# A nanobody against a Brevundimonas endonuclease domain

The target was an endonuclease domain-containing protein from Brevundimonas vesicularis, possibly a single domain of the full protein.

Target sequence: MSLPEVLIWQRIRGHGFRRQHALGVFILDFYRAKDRLCIEIDGQQHDLARDARRDAWLADKDVRTIRIPATAVLNDPDAVAEFILSL

The binder was a nanobody, with starting sequence: QVQLVESGGGLAQAGGSLRLSCAASGRTSSYPVFAWFRQPPGKEREFVAAGFWSSSITYYADSVKGRFTISRDNAKNTVYLQMNSLKPEDTAVYYCAAGNTYDFDSPSAYDYWGQGTQVTVSS

A model of the two together, with the target as the first chain:
């Protein structure tokens, strides 16, 4: 896991999330099954078209995706985690 | 699908106040980030304030901090912007936006936009 993913995991573990959850051909950064919530930490490699196809496929499976820039995590991981846990 | 409808714009004197409303409908749980942006005459759209439906955390552009307050009423699915100590440079079309990305001051982070409401502040 990248440093941003480690920082988030440290704060959301024990709150119903699984790490690196496989769903179809995709590996989800964090997934909470009870409400089908996917949290994606977006790094510098950002392909808008591929992201759109991934998000559409997940939405067809009733998975809502919330995207978080890695820079937002590095800047204030506590605030990001508070936001995630408020979902 | 989320629909956003702004209201409450109008004419104000410098130093006065206005309260904007943004009525949201549709699948708002899938788009937990809400924001106000504004577009001054002849300028690009700029960030004003952001918040979340499920949290009390708020963010403000430096130019409005201390003067504007973003809030929401979850029961009415409505977002508000209380604008106090208005200045002529606050003149703009104000837009409500909703998104699923934790990147509050970027217009590209928002998937749904209202049609805008005009705010005009005279000196």
């Amino acid at each position: 896991m990248s440093l941003p993913e480690v920082l988030i995991w440290q704060r959301i573990r024990g709150h119903g999330f699984r790490r690196q959850h496989a769903l179809g051909v995709f590996i989800l950064d964090f997934y909470r099954a009870k409400d089908r919530l996917c949290i994606e930490i977006d790094g510098q490699q950002h392909d808008l078209a591929r992201d759109a196809r991934r998000d559409a496929w997940l939405a067809d499976k009733d998975v809502r995706t919330i995207r978080i820039p890695a820079t937002a995590v590095l800047n204030d991981p506590d605030a990001v985690a508070e936001f995630i846990l408020s979902l | 699908q989320v629909q956003l409808v702004e209201s409450g714009g109008g004419l104000a004197q410098a130093g006065g106040s206005l309260r904007l409303s943004c009525a949201a409908s549709g699948r708002t749980s899938s788009y937990p980030v809400f924001a106000w942006f504004r577009q001054p005459p002849g300028k690009e759209r700029e960030f004003v304030a952001a918040g979340f439906w499920s949290s009390s955390i708020t963010y403000y552009a430096d130019s409005v901090k201390g003067r504007f307050t973003i809030s929401r009423d979850n029961a009415k699915n409505t977002v508000y912007l209380q604008m106090n100590s208005l200045k002529p440079e606050d003149t703009a079309v104000y837009y409500c936006a909703a998104g699923n990305t934790y990147d509050f001051d970027s217009p590209s982070a928002y998937d749904y936009w209202g049609q805008g409401t005009q705010v005009t502040v005279s000196s």

The site combined a target strand, Arg64 to Pro69, with a helical face bearing Ala79, Val80, Glu82, Phe83 and Ser86, followed by Leu87. Residues are numbered sequentially along each chain, without an antibody numbering scheme. All structures and effects on binding were predicted by computation, and none was measured. Each variant was compared with the parent, the best design up to that point, and substitutions always refer to the nanobody.

## CDR2 and CDR3 around target Phe83

Phe52→Tyr, in CDR2, ranked lower than the starting design. Phe52 had packed against target Phe83, whereas the variant could not be placed on the target with confidence. The added hydroxyl may have been hard to accommodate in a nonpolar contact.

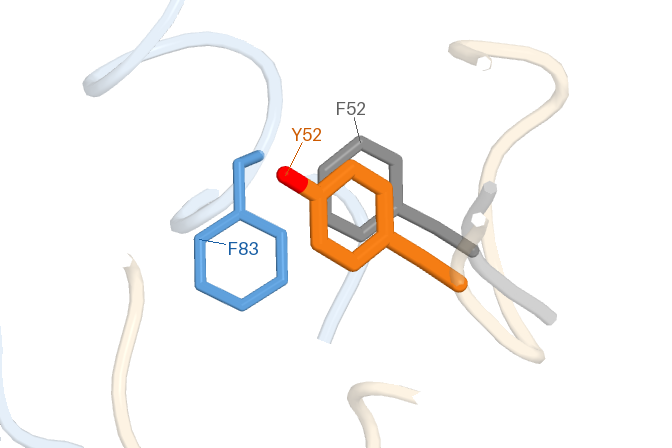
Phe52→Tyr beside target Phe83, with the old side chain in gray, the new one in orange and target residues in blue. The close-ups each come from a single predicted structure, whose polar contacts are dashed; the discussion ignores those that don't recur across predictions.

Ser30→Ile/Tyr102→Met weakened the modelled interaction and left the binding geometry uncertain. In CDR1, Ser30 had only grazed target Arg64 and Ile66. In CDR3, Tyr102 had formed a backbone-to-backbone hydrogen bond with target Arg67 and packed against Ile68, Ala72, Val80 and Phe83. Losing that ring seemed the likelier cause, but the substitutions were not separated.

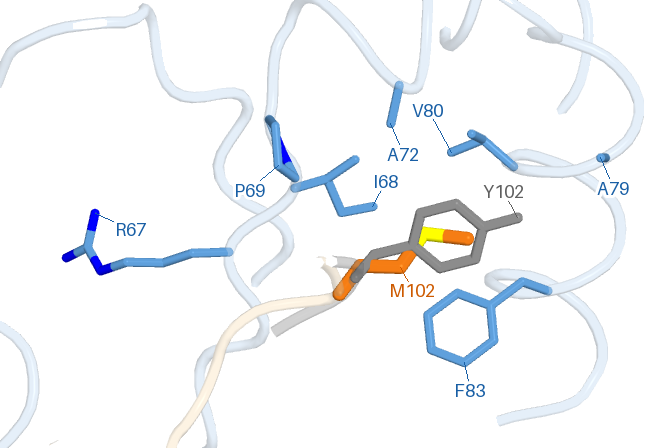
Tyr102→Met among target Arg67, Ile68, Ala72, Val80 and Phe83.

With Ile57→Arg in CDR2, the modelled interaction got stronger. Isoleucine had simply rested against target Glu82. Arginine formed a salt bridge with it and also packed on Ala79, so the longer, positive side chain appeared to suit this acidic spot on the helix. This variant became the parent.

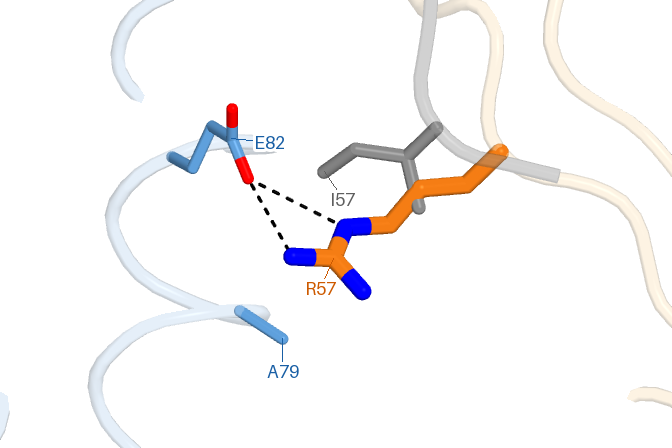
Ile57→Arg beside target Ala79 and Glu82.

Asp103→Glu, in CDR3, ranked higher and was carried forward. Aspartate had packed on target Pro69, while glutamate, with the same charge and one more methylene, only brushed it. The contacts did not explain the gain.

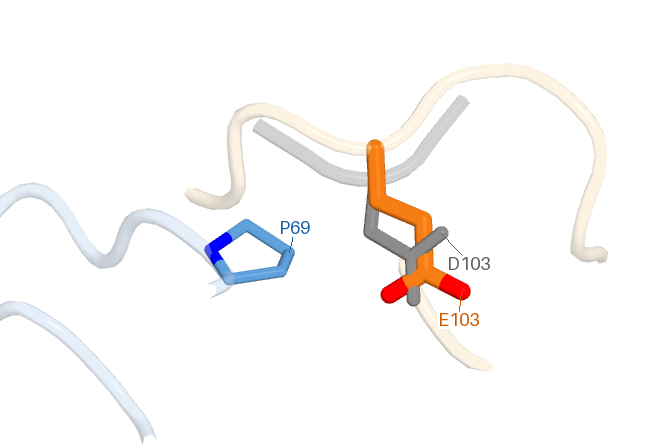
Asp103→Glu next to target Pro69.

Thr101→Ser strengthened the modelled interaction and was also kept. Threonine had lain against target Arg67 and Pro69. Serine instead hydrogen-bonded to the Arg67 backbone, and the binder's Glu103 now packed on Pro69. Removing a methyl group may have let CDR3 settle more comfortably against the strand.

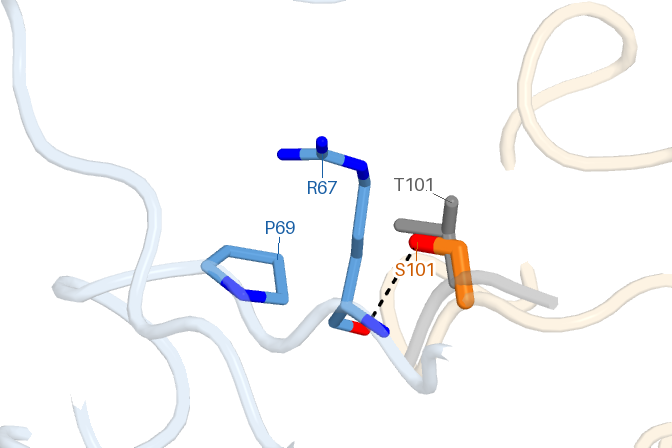
Thr101→Ser alongside target Arg67 and Pro69.

## CDR1, CDR3 and the target strand

Ser30→Gly ranked below the parent. Serine had made glancing contact with target Arg64 and Ile66, and glycine retained only the touch on Ile66. So small a change explained little, although glycine may have made CDR1 more flexible.

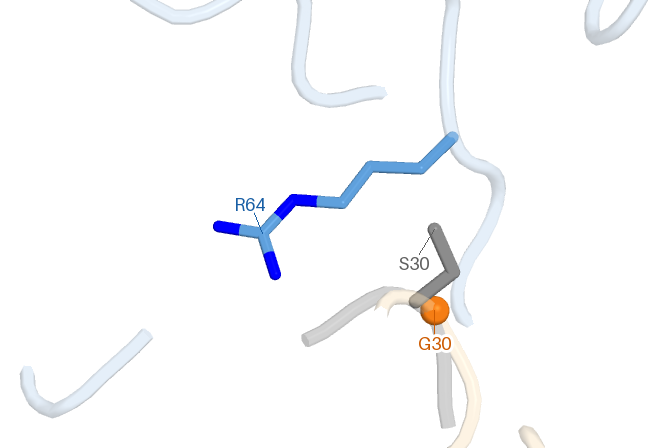
Ser30→Gly near target Arg64.

Pro32→Met made the modelled interaction much weaker. This CDR1 proline had sat against target Ile66, Phe83 and Leu87, where strand and helix met, and with methionine no reliable complex emerged. The compact ring probably fitted that hydrophobic patch while holding the loop in shape, which a long, flexible side chain would do poorly.

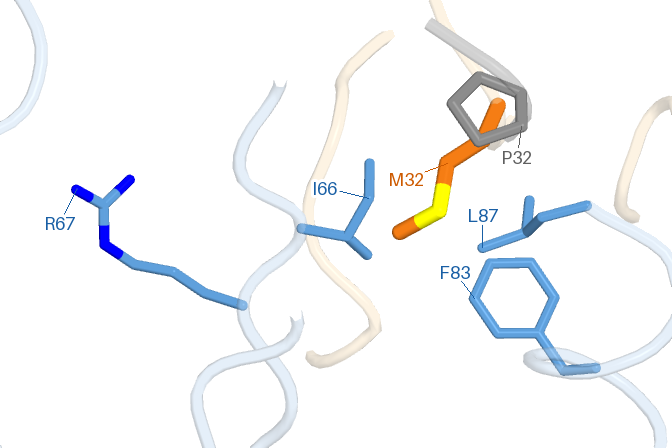
Pro32→Met with target Ile66, Arg67, Phe83 and Leu87.

Asn100→Glu, in CDR3, ranked far lower. Asparagine had hydrogen-bonded to the backbone of target Thr65 and paired its own backbone with that of Arg67. Glutamate replaced these bonds with a salt bridge to Arg64 and packing on Ile66, while the binder's Arg57 gained a salt bridge to target Asp76. Binder Ser29 lost its backbone hydrogen bond to target Arg64, Pro32 came away from Ile66, and Ser54 from Ser86. The new charge pairs apparently could not compensate for the disturbed fit along the strand.

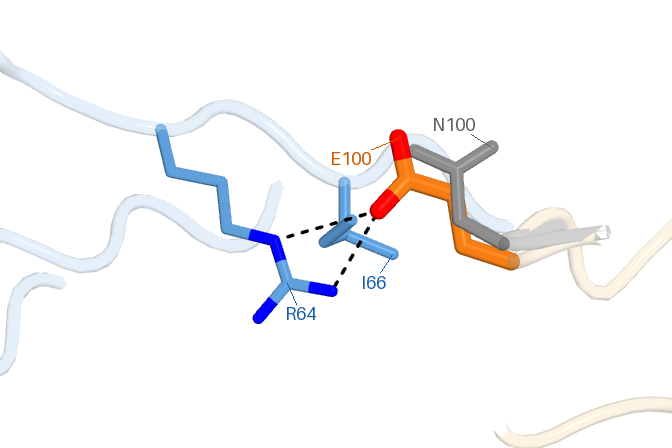
Asn100→Glu with target Arg64 and Ile66, the old binder laid onto the new pose.

Tyr102→Ile also weakened the modelled interaction greatly. Tyrosine had linked the target's Arg67 backbone to the nonpolar surface of Ile68, Ala72, Val80 and Phe83, but the isoleucine variant found no dependable placement. Hydrophobicity alone seemed insufficient, since a short, branched side chain lacks the ring's reach and flat face.

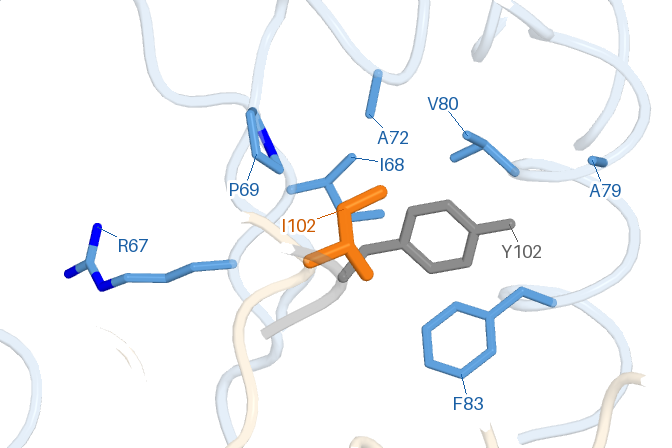
Tyr102→Ile among target Arg67, Ile68, Ala72, Val80 and Phe83.

## CDR2 and the target helix

Tyr31→Gln/Ser55→Leu/Ser108→Glu ranked higher, and all three substitutions passed into the parent. In CDR2, Ser55 had scarcely reached target Ser86, whereas leucine packed across Glu82, Phe83 and Ser86. The binder's Arg57 also gained a hydrogen bond to the backbone of target Ala79. Position 31 in CDR1 and position 108 in CDR3 had no steady target contact before or after. Better coverage of the helix by leucine was a plausible explanation, though it was not tested alone.

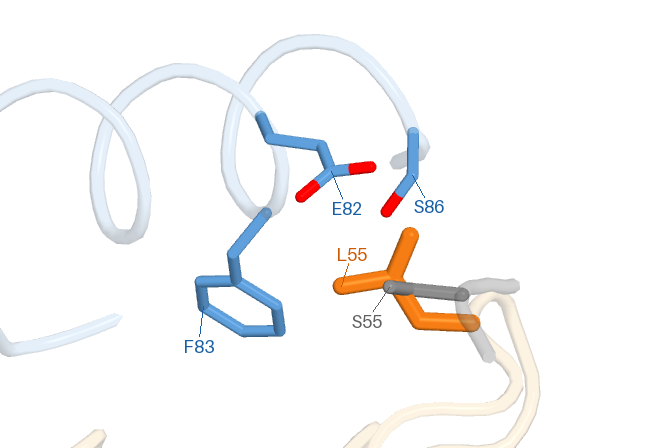
Ser55→Leu against target Glu82, Phe83 and Ser86.

For Phe52→Glu, the modelled interaction was far weaker. The ring's contact with target Phe83 gave way to an unresolved binding geometry, perhaps because burying a carboxylate against an aromatic surface is costly. Together with the tyrosine result, this suggested a preference for a wholly nonpolar ring.

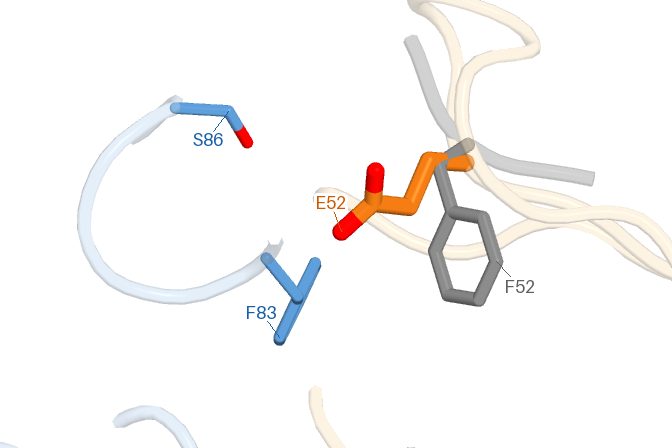
Phe52→Glu near target Phe83 and Ser86, the variant laid onto the parent's pose.

Leu55→Pro/Arg57→Glu/Ser101→Ile ranked far below the parent and yielded no trustworthy complex. The substitutions removed the leucine covering target Glu82, Phe83 and Ser86, and reversed the charge of the arginine bound to Ala79 and Glu82. They also added bulk where Ser101 by then only skimmed target Arg67. Charge repulsion, a distorted CDR2 or crowding could each have contributed.

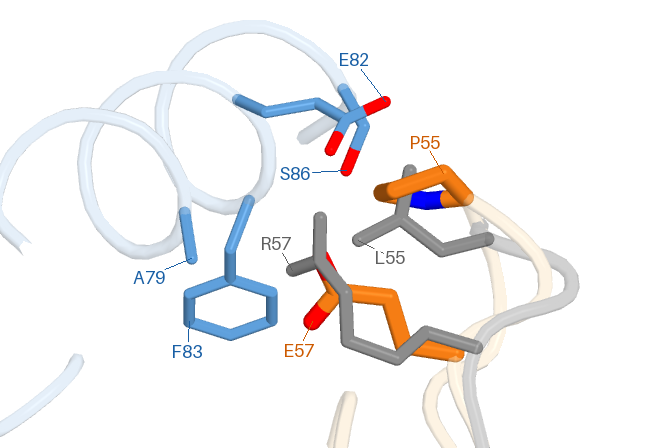
Arg57→Glu and Leu55→Pro near target Ala79, Glu82, Phe83 and Ser86, the variant laid onto the parent's pose.

## The interface rim and its hydrophobic centre

Glu103→Asp/Asp111→Ala gave a stronger modelled interaction and became the parent. Position 103 packed on target Pro69 with either acid, and position 111, also in CDR3, had no stable target contact with either residue. The contacts offered no explanation. Because aspartate at 103 returned together with another substitution, its own contribution remained unknown.

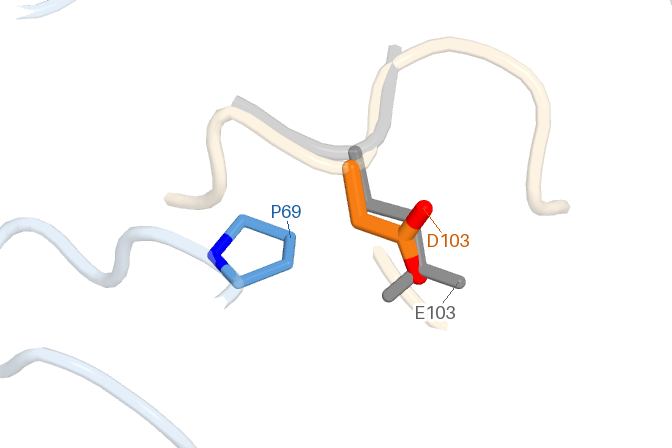
Glu103→Asp next to target Pro69.

Pro32→Ala/Leu55→Gly/Glu108→Ser fell far in the ranking. Ala32 kept target Phe83 but lost Ile66 and Leu87, and Gly55 left only a faint contact with Ser86. Glu108, which in this parent packed on target Leu48, became a serine that hardly reached it. Binder Arg57 lost its hydrogen bond to target Ala79, although Ser29 gained contacts with Arg64 and Ser54 bonded to the Ser86 backbone. The combined loss of packing probably outweighed those additions.

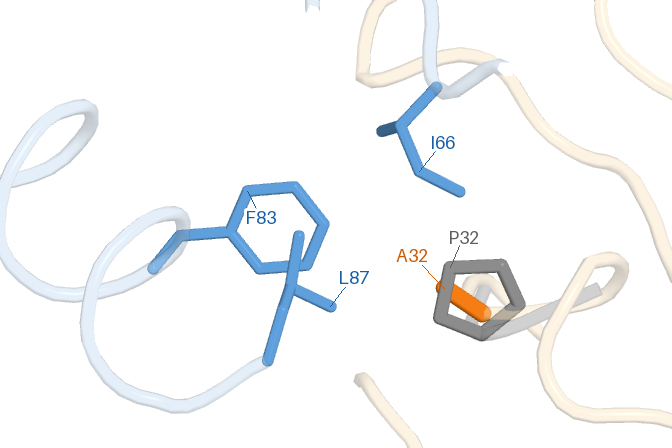
Pro32→Ala facing target Ile66, Phe83 and Leu87.

The modelled interaction became much weaker with Leu55→Phe/Tyr102→His. Phe55 still packed on target Glu82 and Phe83, but no longer on Ser86. His102 preserved the backbone pairing with target Arg67 and the packing on Ile68 and Phe83, yet lost Ala72 and Val80. Binder Arg57 again lost its hydrogen bond to target Ala79. The smaller, more polar histidine may have underfilled its site, but either substitution could have been responsible.

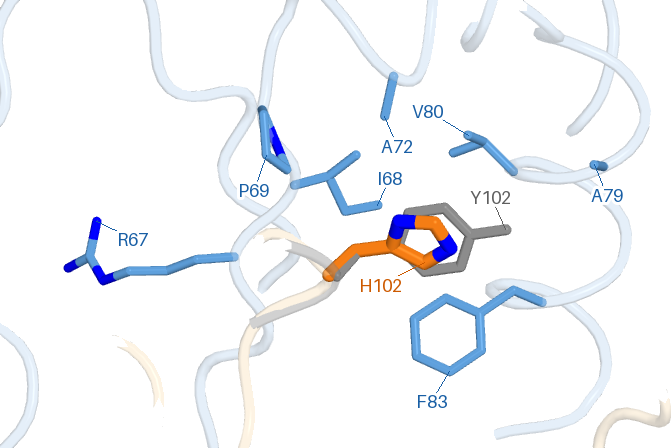
Tyr102→His among target Arg67, Ile68, Ala72, Val80 and Phe83.

Ser54→Trp, in CDR2, ranked far lower. Serine had packed against and hydrogen-bonded to target Ser86. Tryptophan lay on Arg64, Ile66 and Leu87 instead, and the nanobody shifted. Binder Phe52 and Leu55 reached target Leu87, and binder Arg27 formed a salt bridge with target Asp60. However, Pro32 lost target Ile66 and Phe83, and Ser29 lost its backbone bond to Arg64. The large indole appeared to displace CDR1 from its hydrophobic patch.

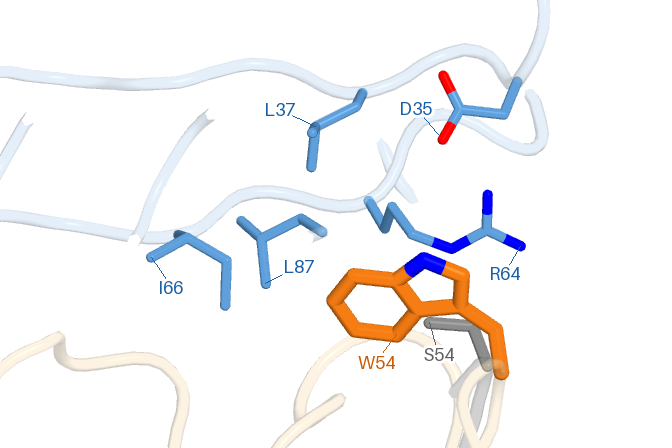
Ser54→Trp with target Arg64, Ile66 and Leu87, the old binder laid onto the new pose.

## CDR2 at target Glu82 and CDR3 at the strand

Arg57→Ile/Glu108→Ser greatly weakened the modelled interaction. Arginine's salt bridge to target Glu82, and its packing and hydrogen bond with Ala79, were reduced to a light touch on Glu82. Ser108 made only marginal contact with target Leu48, and binder Ser54 gained a bond to the target's Ser86 backbone. The result agreed with the earlier advantage of arginine over isoleucine, though position 108 may have shared in the loss.

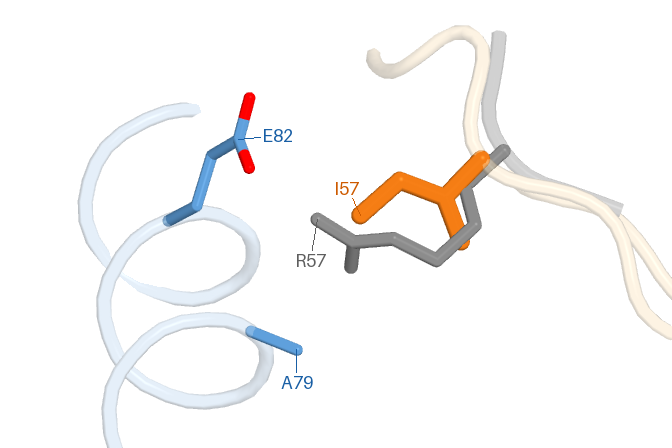
Arg57→Ile beside target Ala79 and Glu82.

Ser30→Thr/Arg57→Tyr ranked far beneath the parent. Thr30 packed on target Arg64, which serine had only grazed. Tyr57 packed on and hydrogen-bonded to target Glu82, but gave up the salt bridge and the Ala79 contacts. A neutral hydrogen bond was probably a poor replacement for the charge pair, although an effect of threonine could not be excluded.

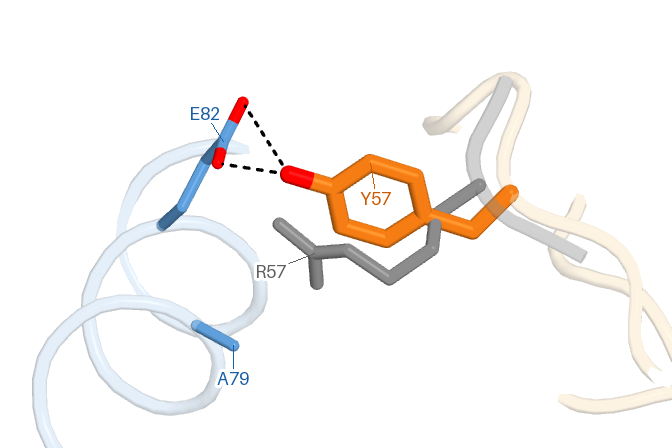
Arg57→Tyr beside target Ala79 and Glu82.

Ser101→Trp produced a much weaker modelled interaction. Serine had lightly touched target Arg67 and Pro69, whereas tryptophan packed on both and extended to Asp42 and His46. Across the interface, binder Arg57 lost its hydrogen bond to target Ala79. The extra bulk may have disturbed how the nanobody sat, consistent with serine's earlier advantage over threonine.

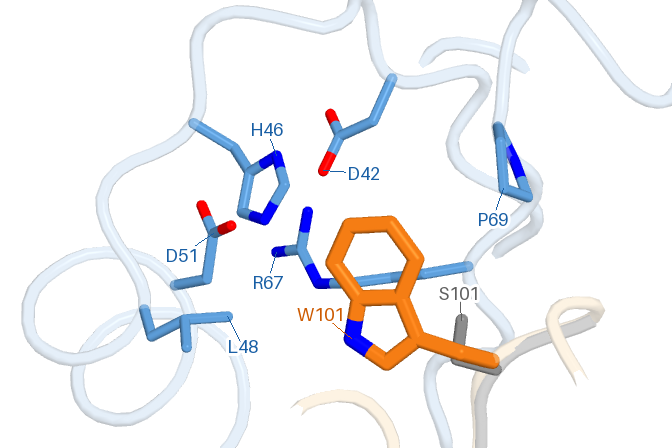
Ser101→Trp with target Asp42, His46, Arg67 and Pro69.

## What the target favored

The best design was the Glu103→Asp/Asp111→Ala variant. It ranked far above the start, had a confidently predicted interface, and differed from the start by Tyr31→Gln/Ser55→Leu/Ile57→Arg/Thr101→Ser/Ser108→Glu/Asp111→Ala.

Its sequence was: QVQLVESGGGLAQAGGSLRLSCAASGRTSSQPVFAWFRQPPGKEREFVAAGFWSLSRTYYADSVKGRFTISRDNAKNTVYLQMNSLKPEDTAVYYCAAGNSYDFDSPEAYAYWGQGTQVTVSS

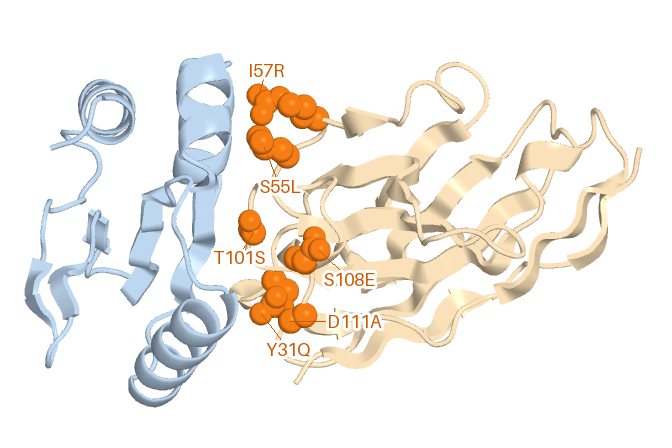
The final complex, with the target in pale blue, the binder in pale orange and side chains differing from the start as orange spheres.

The predictions favored a close-fitting hydrophobic cluster around target Phe83: the compact ring of binder Pro32, the nonpolar ring of Phe52, the long aromatic Tyr102 and, on less direct evidence, the aliphatic Leu55. Hydrogen bonds flanked this cluster. Binder Asn100 and Tyr102 paired with the backbone of target Arg67, Asn100 also bonded to target Thr65 and Asp55, and binder Ser29 bonded to target Arg64. On the helix, the preference was for a long, positive side chain at binder position 57, facing target Glu82 and Ala79.

Serine was the favored residue at binder positions 30, 54 and 101. Either acid was accommodated at 103, while the individual value of Gln31, Glu108 and Ala111 remained unresolved. The predictions argued against polar groups at 52, replacing the rings at 32 or 102, a negative charge at 100 and bulk at 54 or 101, even when such substitutions created new contacts.